The target is a restriction endonuclease from Streptomyces, or possibly one domain of it.

Target sequence: MSATGFEQACADLLTRDGFLCPVRVGGAGDLGVDVSARDGEGRLLILQCKQYQNPVGSGHVQKFNGTARPHHGADIPVMVALNGFTQPAVDFAQHHGLILVGRSELKKWAHGQHLYDVIGLENAAL

Starting minibinder, 77 residues: DEKYLRRFLRFNRKLAKKYGTNVSGELLMEFMQRIIKAGEKDDEKKVDKIKEEYEKAHKKDAKRILKRIKKYEKELQ

Co-folded model of the target and the binder:
Amino acid sequence: MSATGFEQACADLLTRDGFLCPVRVGGAGDLGVDVSARDGEGRLLILQCKQYQNPVGSGHVQKFNGTARPHHGADIPVMVALNGFTQPAVDFAQHHGLILVGRSELKKWAHGQHLYDVIGLENAAL
Amino acid sequence: DEKYLRRFLRFNRKLAKKYGTNVSGELLMEFMQRIIKAGEKDDEKKVDKIKEEYEKAHKKDAKRILKRIKKYEKELQ
């Protein structure tokens, strides 16, 4: 699965879950947003999607934590990694309240669970 | 007035259950606008025709989305 294909997969899962206007954001790099959408309460969901073969390290998580809320105005910033995160990345995210979706979460999400159920947020259905 | 739009949104929720997924917001918004326009004229026949057209489009988009999601599931194994 290509990096672009992985971003589209996340956008398709958001559409299935009933998020409003999931879009892939063109030209985004490590500092950018890969997918954005709004939930039924109007909250801005921002995903950064990493299709790396190896687990995503804390450096990428730290960069995303520094931009998602203060620069992009995200209400719910989520980093998604096809092959998960290193333990230092998980520890950093937990300490800073950043939401990570690794391979096990992706499997639950793709199988049919709503993203908010997968990450432990209250589901505000429309 | 708003009664036709409320009925259409309820219909959309039923379609999502029937066909197994929500569909693109662009498709939904397009048909919502058509329902509002027909409803302003109280044109019940046109509202019914728009709903029939929407179900066909919804079914097609739902099949496409579910097919892609099934492919993603396989690739996650």
């Amino acid at each position: 699965m290509s990096a672009t294909g992985f971003e589209q997969a996340c956008a398709d899962l958001l559409t299935r879950d009933g998020f409003l206007c999931p879009v892939r954001v063109g030209g985004a790099g490590d500092l950018g947003v890969d997918v954005s959408a709004r939930d039924g309460e109007g909250r801005l969901l921002i995903l950064q999607c990493k299709q790396y073969q190896n687990p995503v390290g804390s450096g990428h998580v730290q960069k995303f934590n520094g931009t998602a809320r203060p620069h992009h105005g995200a209400d719910i910033p989520v980093m998604v990694a096809l092959n998960g995160f290193t333990q230092p990345a998980v520890d950093f995210a937990q300490h800073h309240g950043l939401i990570l979706v690794g391979r096990s979460e992706l499997k639950k999400w793709a199988h049919g669970q709503h993203l908010y159920d997968v990450i432990g947020l209250e589901n505000a259905a429309l | 007035d708003e009664k036709y739009l409320r009925r259409f949104l309820r219909f959309n929720r039923k379609l999502a259950k029937k066909y197994g997924t929500n569909v693109s917001g662009e498709l939904l918004m397009e048909f919502m606008q058509r329902i509002i326009k027909a409803g302003e004229k109280d044109d019940e026949k046109k509202v019914d025709k728009i709903k029939e057209e929407y179900e066909k489009a919804h079914k097609k988009d739902a099949k496409r989305i579910l097919k892609r999601i099934k492919k993603y599931e396989k690739e996650l194994q």

The site is largely helical. It includes the target's hydrophobic Met1, Ala9, Leu13, Leu106 and Ala110, along with the polar Asp12, Arg16, Arg103, Lys107 and His111. The binder meets it mainly through Arg68, Ile69, Tyr72, Glu73, Glu75 and Leu76 on helix 3, while its loop residue Asn22 reaches the target's Arg16 and Gly18.

All structures and binding effects here are computed estimates, and none has been tested experimentally. Each round alters the template, meaning the best design so far.

## Round 1: positions 33 and 42

Glutamine 33 to lysine, in helix 2, and aspartate 42 to glycine, in a loop, together leave predicted affinity about the same. Neither position holds a lasting contact with the target before or after, although the binder's Ile69 picks up one with the target's Asp12. The template stays.

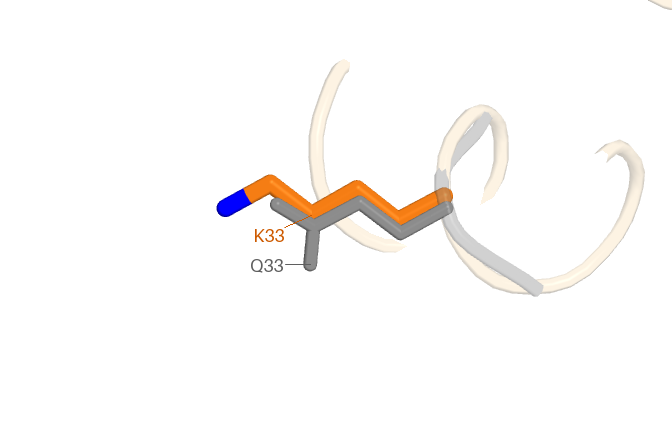
Glutamine 33 to lysine, with the old binder overlaid on the new pose, the old side chain gray and the new orange; target residues, blue in close-ups, are too distant to appear. Here and below, any dashes link polar atoms that lie close in one sampled model; a bond that most other predictions lack is treated as absent in the text.

## Round 2: position 58

Histidine 58 to phenylalanine, in helix 3, is predicted to improve binding. Neither side chain engages the target, so the contacts do not explain the gain. The more hydrophobic ring may help the binder's own fold. Phe58 enters the template.

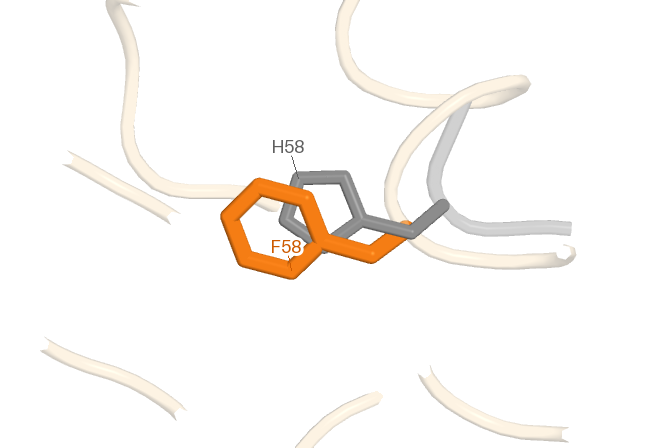
Histidine 58 to phenylalanine, with no target residue near enough to draw.

## Round 3: positions 75 and 76

With glutamate 75 to threonine and leucine 76 to methionine, near the end of helix 3, the design underperforms in silico. Thr75 still touches the target's Met1. Met76 keeps leucine's contact with the target's Leu106, but loses Lys107 and a backbone hydrogen bond to Arg103. Flexible methionine may seat less firmly than branched leucine, though the paired changes cannot be separated. Both are dropped.

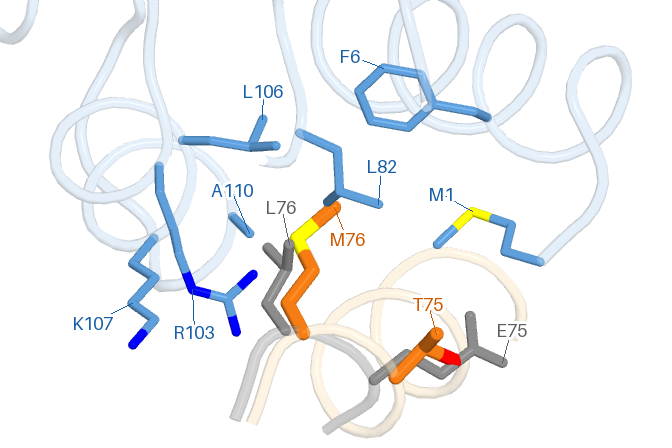
Leucine 76 to methionine and glutamate 75 to threonine, near the target's Met1, Arg103, Leu106 and Lys107.

## Round 4: position 77

Predicted affinity decreases with glutamine 77 to tryptophan, at the binder's C-terminus. Glutamine only grazes the target's Arg103, whereas tryptophan lies against Leu106, Lys107 and Ala110, and the binder's Leu76 gains Met1, Phe6 and Leu82. However, binder Asn22 loses its side-chain hold on target Arg16, and binder Glu73 its hydrogen bond to target His111. The bulky ring seems to shift the binder at the expense of polar contacts, and Gln77 stays.

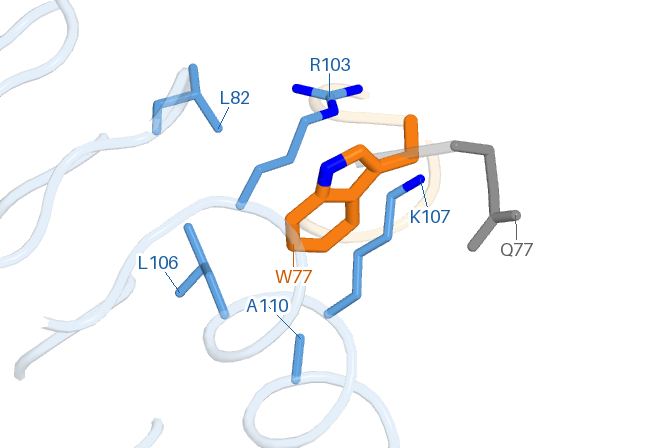
Glutamine 77 to tryptophan, beside the target's Arg103, Leu106, Lys107 and Ala110.

## Round 5: positions 22 and 29

Asparagine 22 to aspartate, in a loop, combined with methionine 29 to leucine, in helix 2, gives a poorer predicted binder. Asn22 hydrogen-bonds to the target's Arg16 backbone through both its own backbone and its side chain. Asp22, whose side chain cannot donate a hydrogen bond, merely brushes Thr15, Arg16 and Gly18. Leu29 also loses methionine's faint contact with the target's Cys21. Either change could be responsible, and neither is kept.

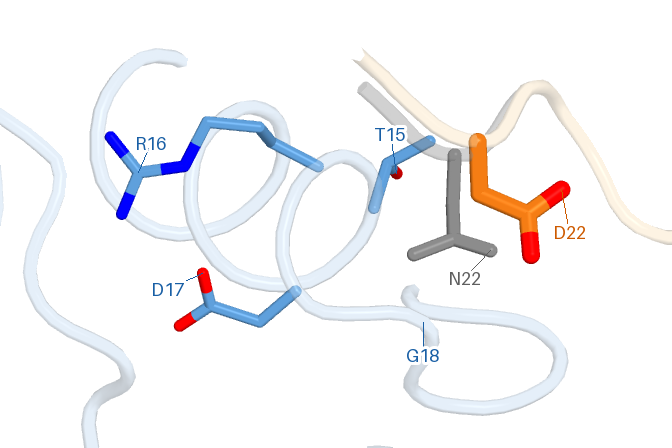
Asparagine 22 to aspartate, by the target's Thr15, Arg16, Asp17 and Gly18.

## Round 6: position 42

Aspartate 42 to glycine, now alone, makes no appreciable difference to predicted binding. This loop position stays clear of the target with either residue, consistent with round 1. The template keeps Asp42.

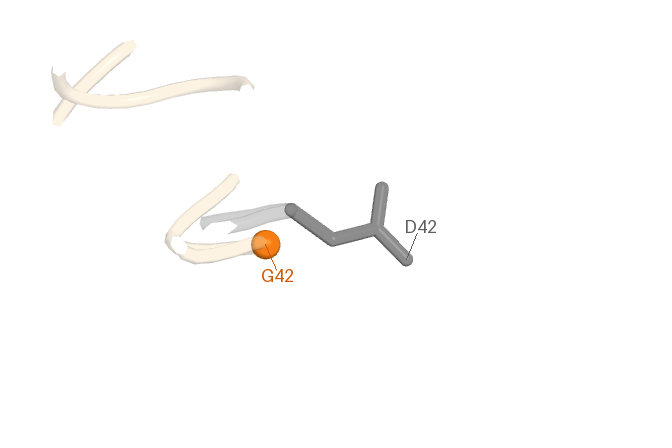
Aspartate 42 to glycine, with no target residue in range.

## Round 7: position 72

Tyrosine 72 to phenylalanine, in helix 3, outperforms the template in silico. Tyrosine contacts the target's Ala9 and Asp12 and hydrogen-bonds to the latter. Phenylalanine gives up Asp12 and nestles among Met1, Phe6, Ala9, Leu13, Leu106 and Ala110. Without a hydroxyl that needs a polar partner, the ring can apparently settle into this hydrophobic pocket, and that burial seems to outweigh the lost bond. Phe72 is carried forward.

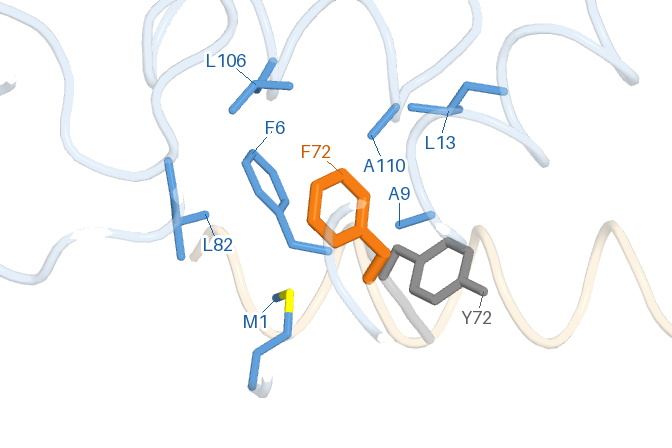
Tyrosine 72 to phenylalanine, among the target's Met1, Phe6, Ala9, Leu13, Leu106 and Ala110.

## Round 8: position 76

Predicted affinity is much lower with leucine 76 to glutamine. Leucine rests against the target's Leu106 and Lys107, with its backbone bonded to Arg103, while glutamine reaches only Ala110. Elsewhere, the binder's Ile65 and Arg68 gain the target's Asp12 and Gln8, respectively, but its Asn22 loosens from Arg16 and Gly18. A polar amide probably suits leucine's nonpolar seat poorly, and the change is discarded.

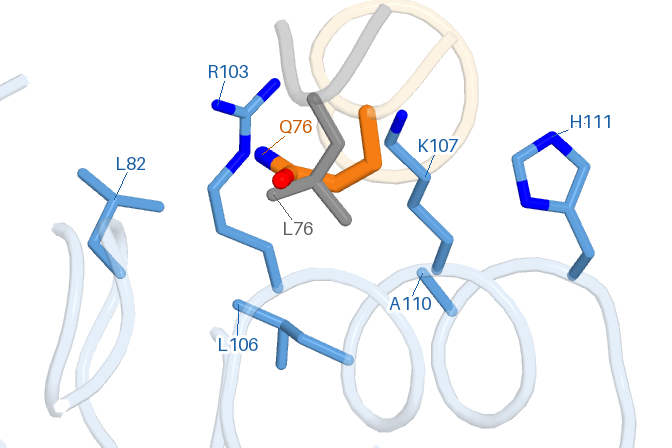
Leucine 76 to glutamine, near the target's Arg103, Leu106, Lys107 and Ala110.

## Round 9: position 76

Leucine 76 to glycine is predicted to impair binding severely. The backbone hydrogen bond to the target's Arg103 survives, but the contacts with Leu106 and Lys107 vanish, and the binder's Glu73 loses its packing against the target's His111. The backbone bond appears insufficient without a side chain to fill the space, and glycine may also weaken the helix. Leu76 stays.

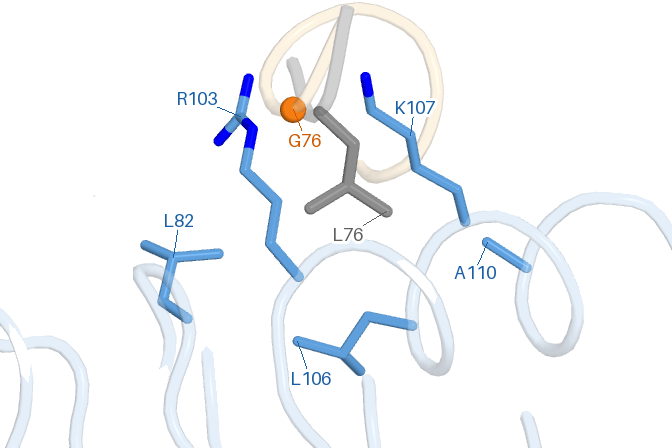
Leucine 76 to glycine, facing the target's Arg103, Leu106 and Lys107.

## Round 10: position 76

Leucine 76 to tyrosine yields a far poorer predicted binder. Tyrosine still meets the target's Leu106 and Lys107, adds packing with Leu82 and Arg103, and hydrogen-bonds to the Arg103 backbone. These contacts alone do not account for the drop. Together with the other replacements, it suggests that the spot needs leucine's size and shape as well as its nonpolar character. The template is unchanged.

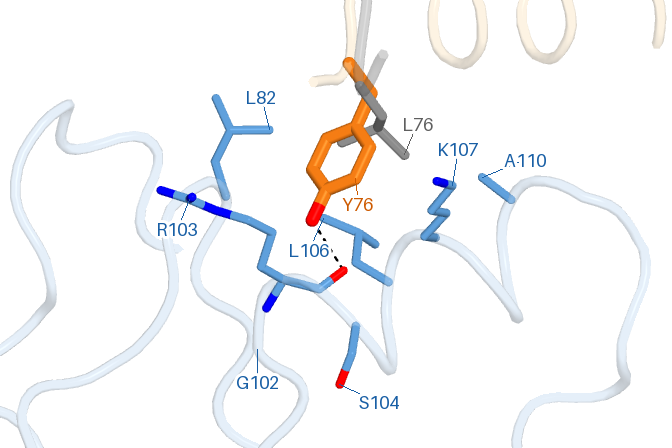
Leucine 76 to tyrosine, amid the target's Leu82, Arg103, Leu106 and Lys107.

## Round 11: position 69

Changing isoleucine 69 to glutamate, in helix 3, sharply decreases predicted affinity. Isoleucine sits against the target's Asp12, Leu13 and Arg16. The variant has no reliable modeled placement, so its contacts cannot be read. A carboxylate would plausibly be unwelcome against Leu13 and near the like-charged Asp12, even with Arg16 close by. Ile69 is retained.

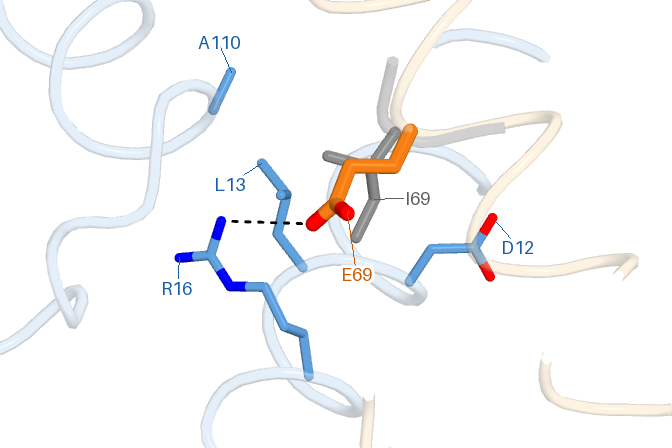
Isoleucine 69 to glutamate, with the target's Asp12, Leu13, Arg16 and Ala110.

## Round 12: position 75

Glutamate 75 to asparagine performs about as well as the template in silico. The shorter side chain loses the target's Met1, while the backbone hydrogen bond to Arg103 persists. Neither the negative charge nor the Met1 contact appears to matter much here. Glu75 stays.

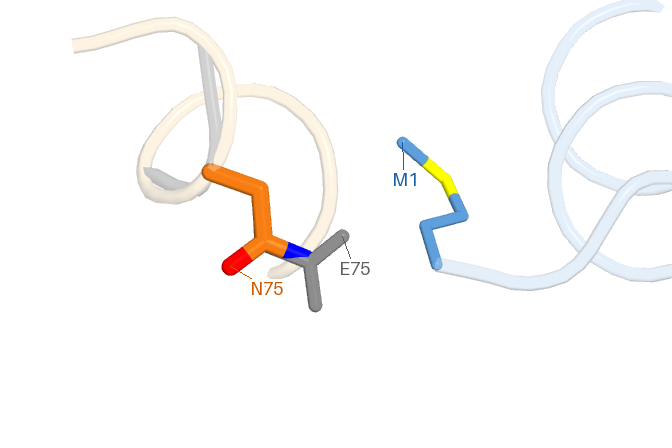
Glutamate 75 to asparagine, next to the target's Met1.

## Round 13: position 22

On its own, asparagine 22 to aspartate leaves predicted affinity essentially level. The hydrogen bonds to the target's Arg16 and the contact with Gly18 give way to a glancing touch on Thr15, while the binder's Ile65 gains the target's Asp12. Asn22's bonds thus look dispensable in this template. Round 5's decline may have come from Leu29, though that template also lacked Phe72. Asn22 remains.

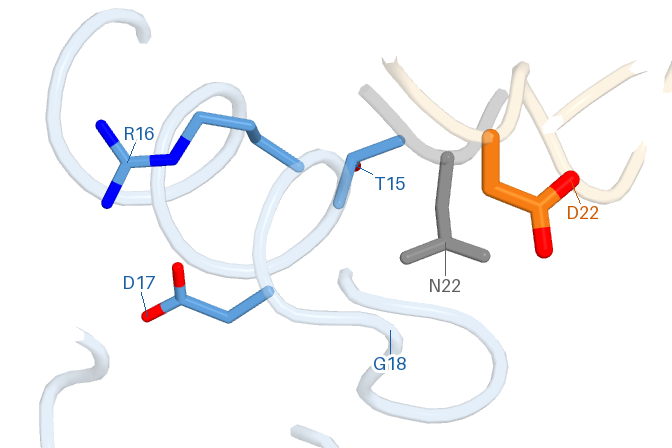
Asparagine 22 to aspartate, alongside the target's Thr15, Arg16 and Gly18.

## Round 14: positions 68 and 76

Arginine 68 to histidine and leucine 76 to glutamine, both in helix 3, together underperform by a wide margin in silico. At position 68, a salt bridge with the target's Asp12 becomes a hydrogen bond. Gln76 only skims the target's Leu82, Arg103 and Lys107, and the binder's Asn22 loses its packing against target Arg16. Gln76 alone caused a large drop in round 8, so the share due to His68 is unknown. Neither is adopted.

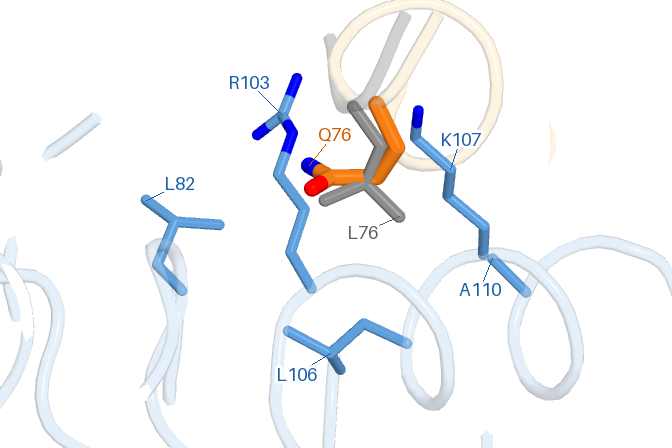
Leucine 76 to glutamine, near the target's Leu82, Arg103, Leu106 and Lys107.

## Round 15: positions 21 and 68

Predicted affinity falls steeply with threonine 21 to tryptophan, in a loop, and arginine 68 to glutamine. Trp21 touches the target's Arg16, as threonine does, but neutral Gln68 forfeits the salt bridge and scarcely reaches Asp12. The binder's Ile65 gains the target's Asp12 and Thr15, while its Asn22 loses its side-chain grip on Arg16. The missing charge pair, crowding by tryptophan, or both could explain the fall. The template stands.

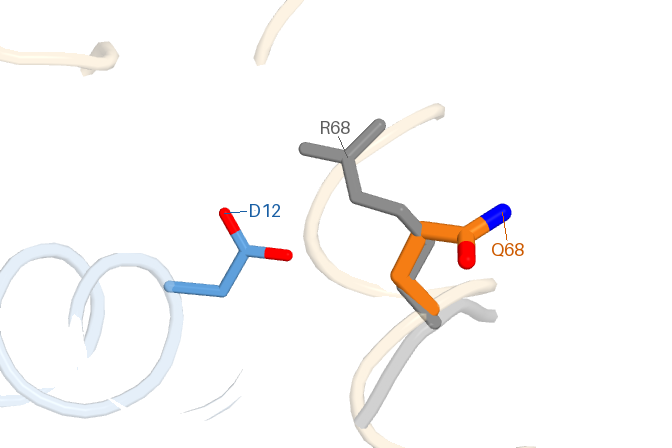
Arginine 68 to glutamine, opposite the target's Asp12.

## Round 16: positions 25 and 61

Glycine 25 to threonine, in helix 2, together with aspartate 61 to serine, in helix 3, makes a better predicted binder. Gly25 has no lasting contact with the target, whereas Thr25 rests against the target's Cys21 and hydrogen-bonds to its backbone. A small hydroxyl-bearing side chain suits such an exposed stretch of loop. Position 61 stays off the interface, which makes Thr25 the likelier contributor, although neither change is tested alone. Both enter the template.

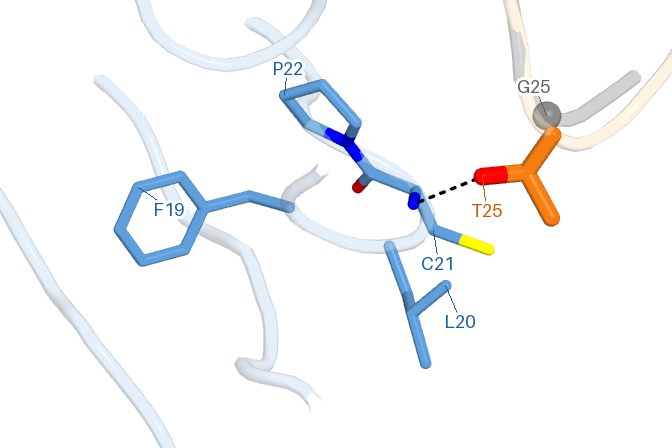
Glycine 25 to threonine, against the target's Phe19, Leu20, Cys21 and Pro22.

## The best design and what the target wants

The best design carries Thr25, Phe58, Ser61 and Phe72. Its predicted affinity is far higher than the starting binder's, and its interface is modeled with confidence.

Final sequence: DEKYLRRFLRFNRKLAKKYGTNVSTELLMEFMQRIIKAGEKDDEKKVDKIKEEYEKAFKKSAKRILKRIKKFEKELQ

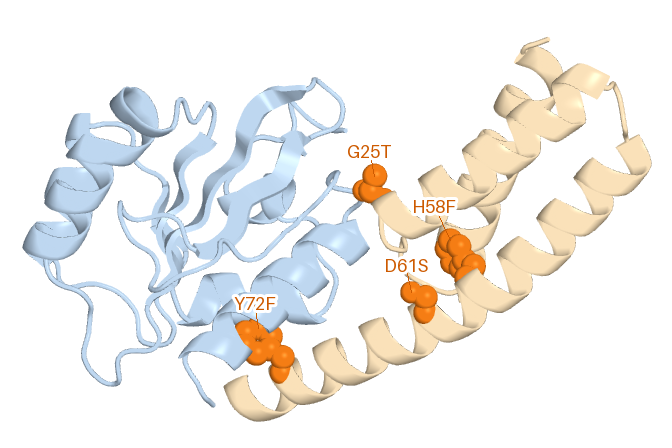
The final complex, with the target pale blue, the binder pale orange and the side chains that differ from the start as orange spheres.

The predictions favor a hydrophobic face on the binder's helix 3. Position 72 prefers phenylalanine to tyrosine for the pocket around the target's Phe6, Leu13 and Leu106. Position 76 favors leucine against the target's Leu106 and Lys107, and position 69 favors nonpolar isoleucine over glutamate beside the target's Leu13.

Around that core, the best model pairs binder Arg68 with target Asp12, binder Glu73 with target His111, and binder Thr25 with the target's Cys21 backbone, though none of these is tested in isolation. Phe58 helps predicted binding without touching the target, and positions 22, 33, 42 and 75 can tolerate the mild alternatives Asp, Lys, Gly and Asn, respectively.

The predictions disfavor a negative charge at 69, a polar, absent or oversized side chain at 76, and tryptophan at 77. At those last two positions, added bulk makes new contacts yet lowers predicted affinity, so fit appears to matter more than the amount of surface touched.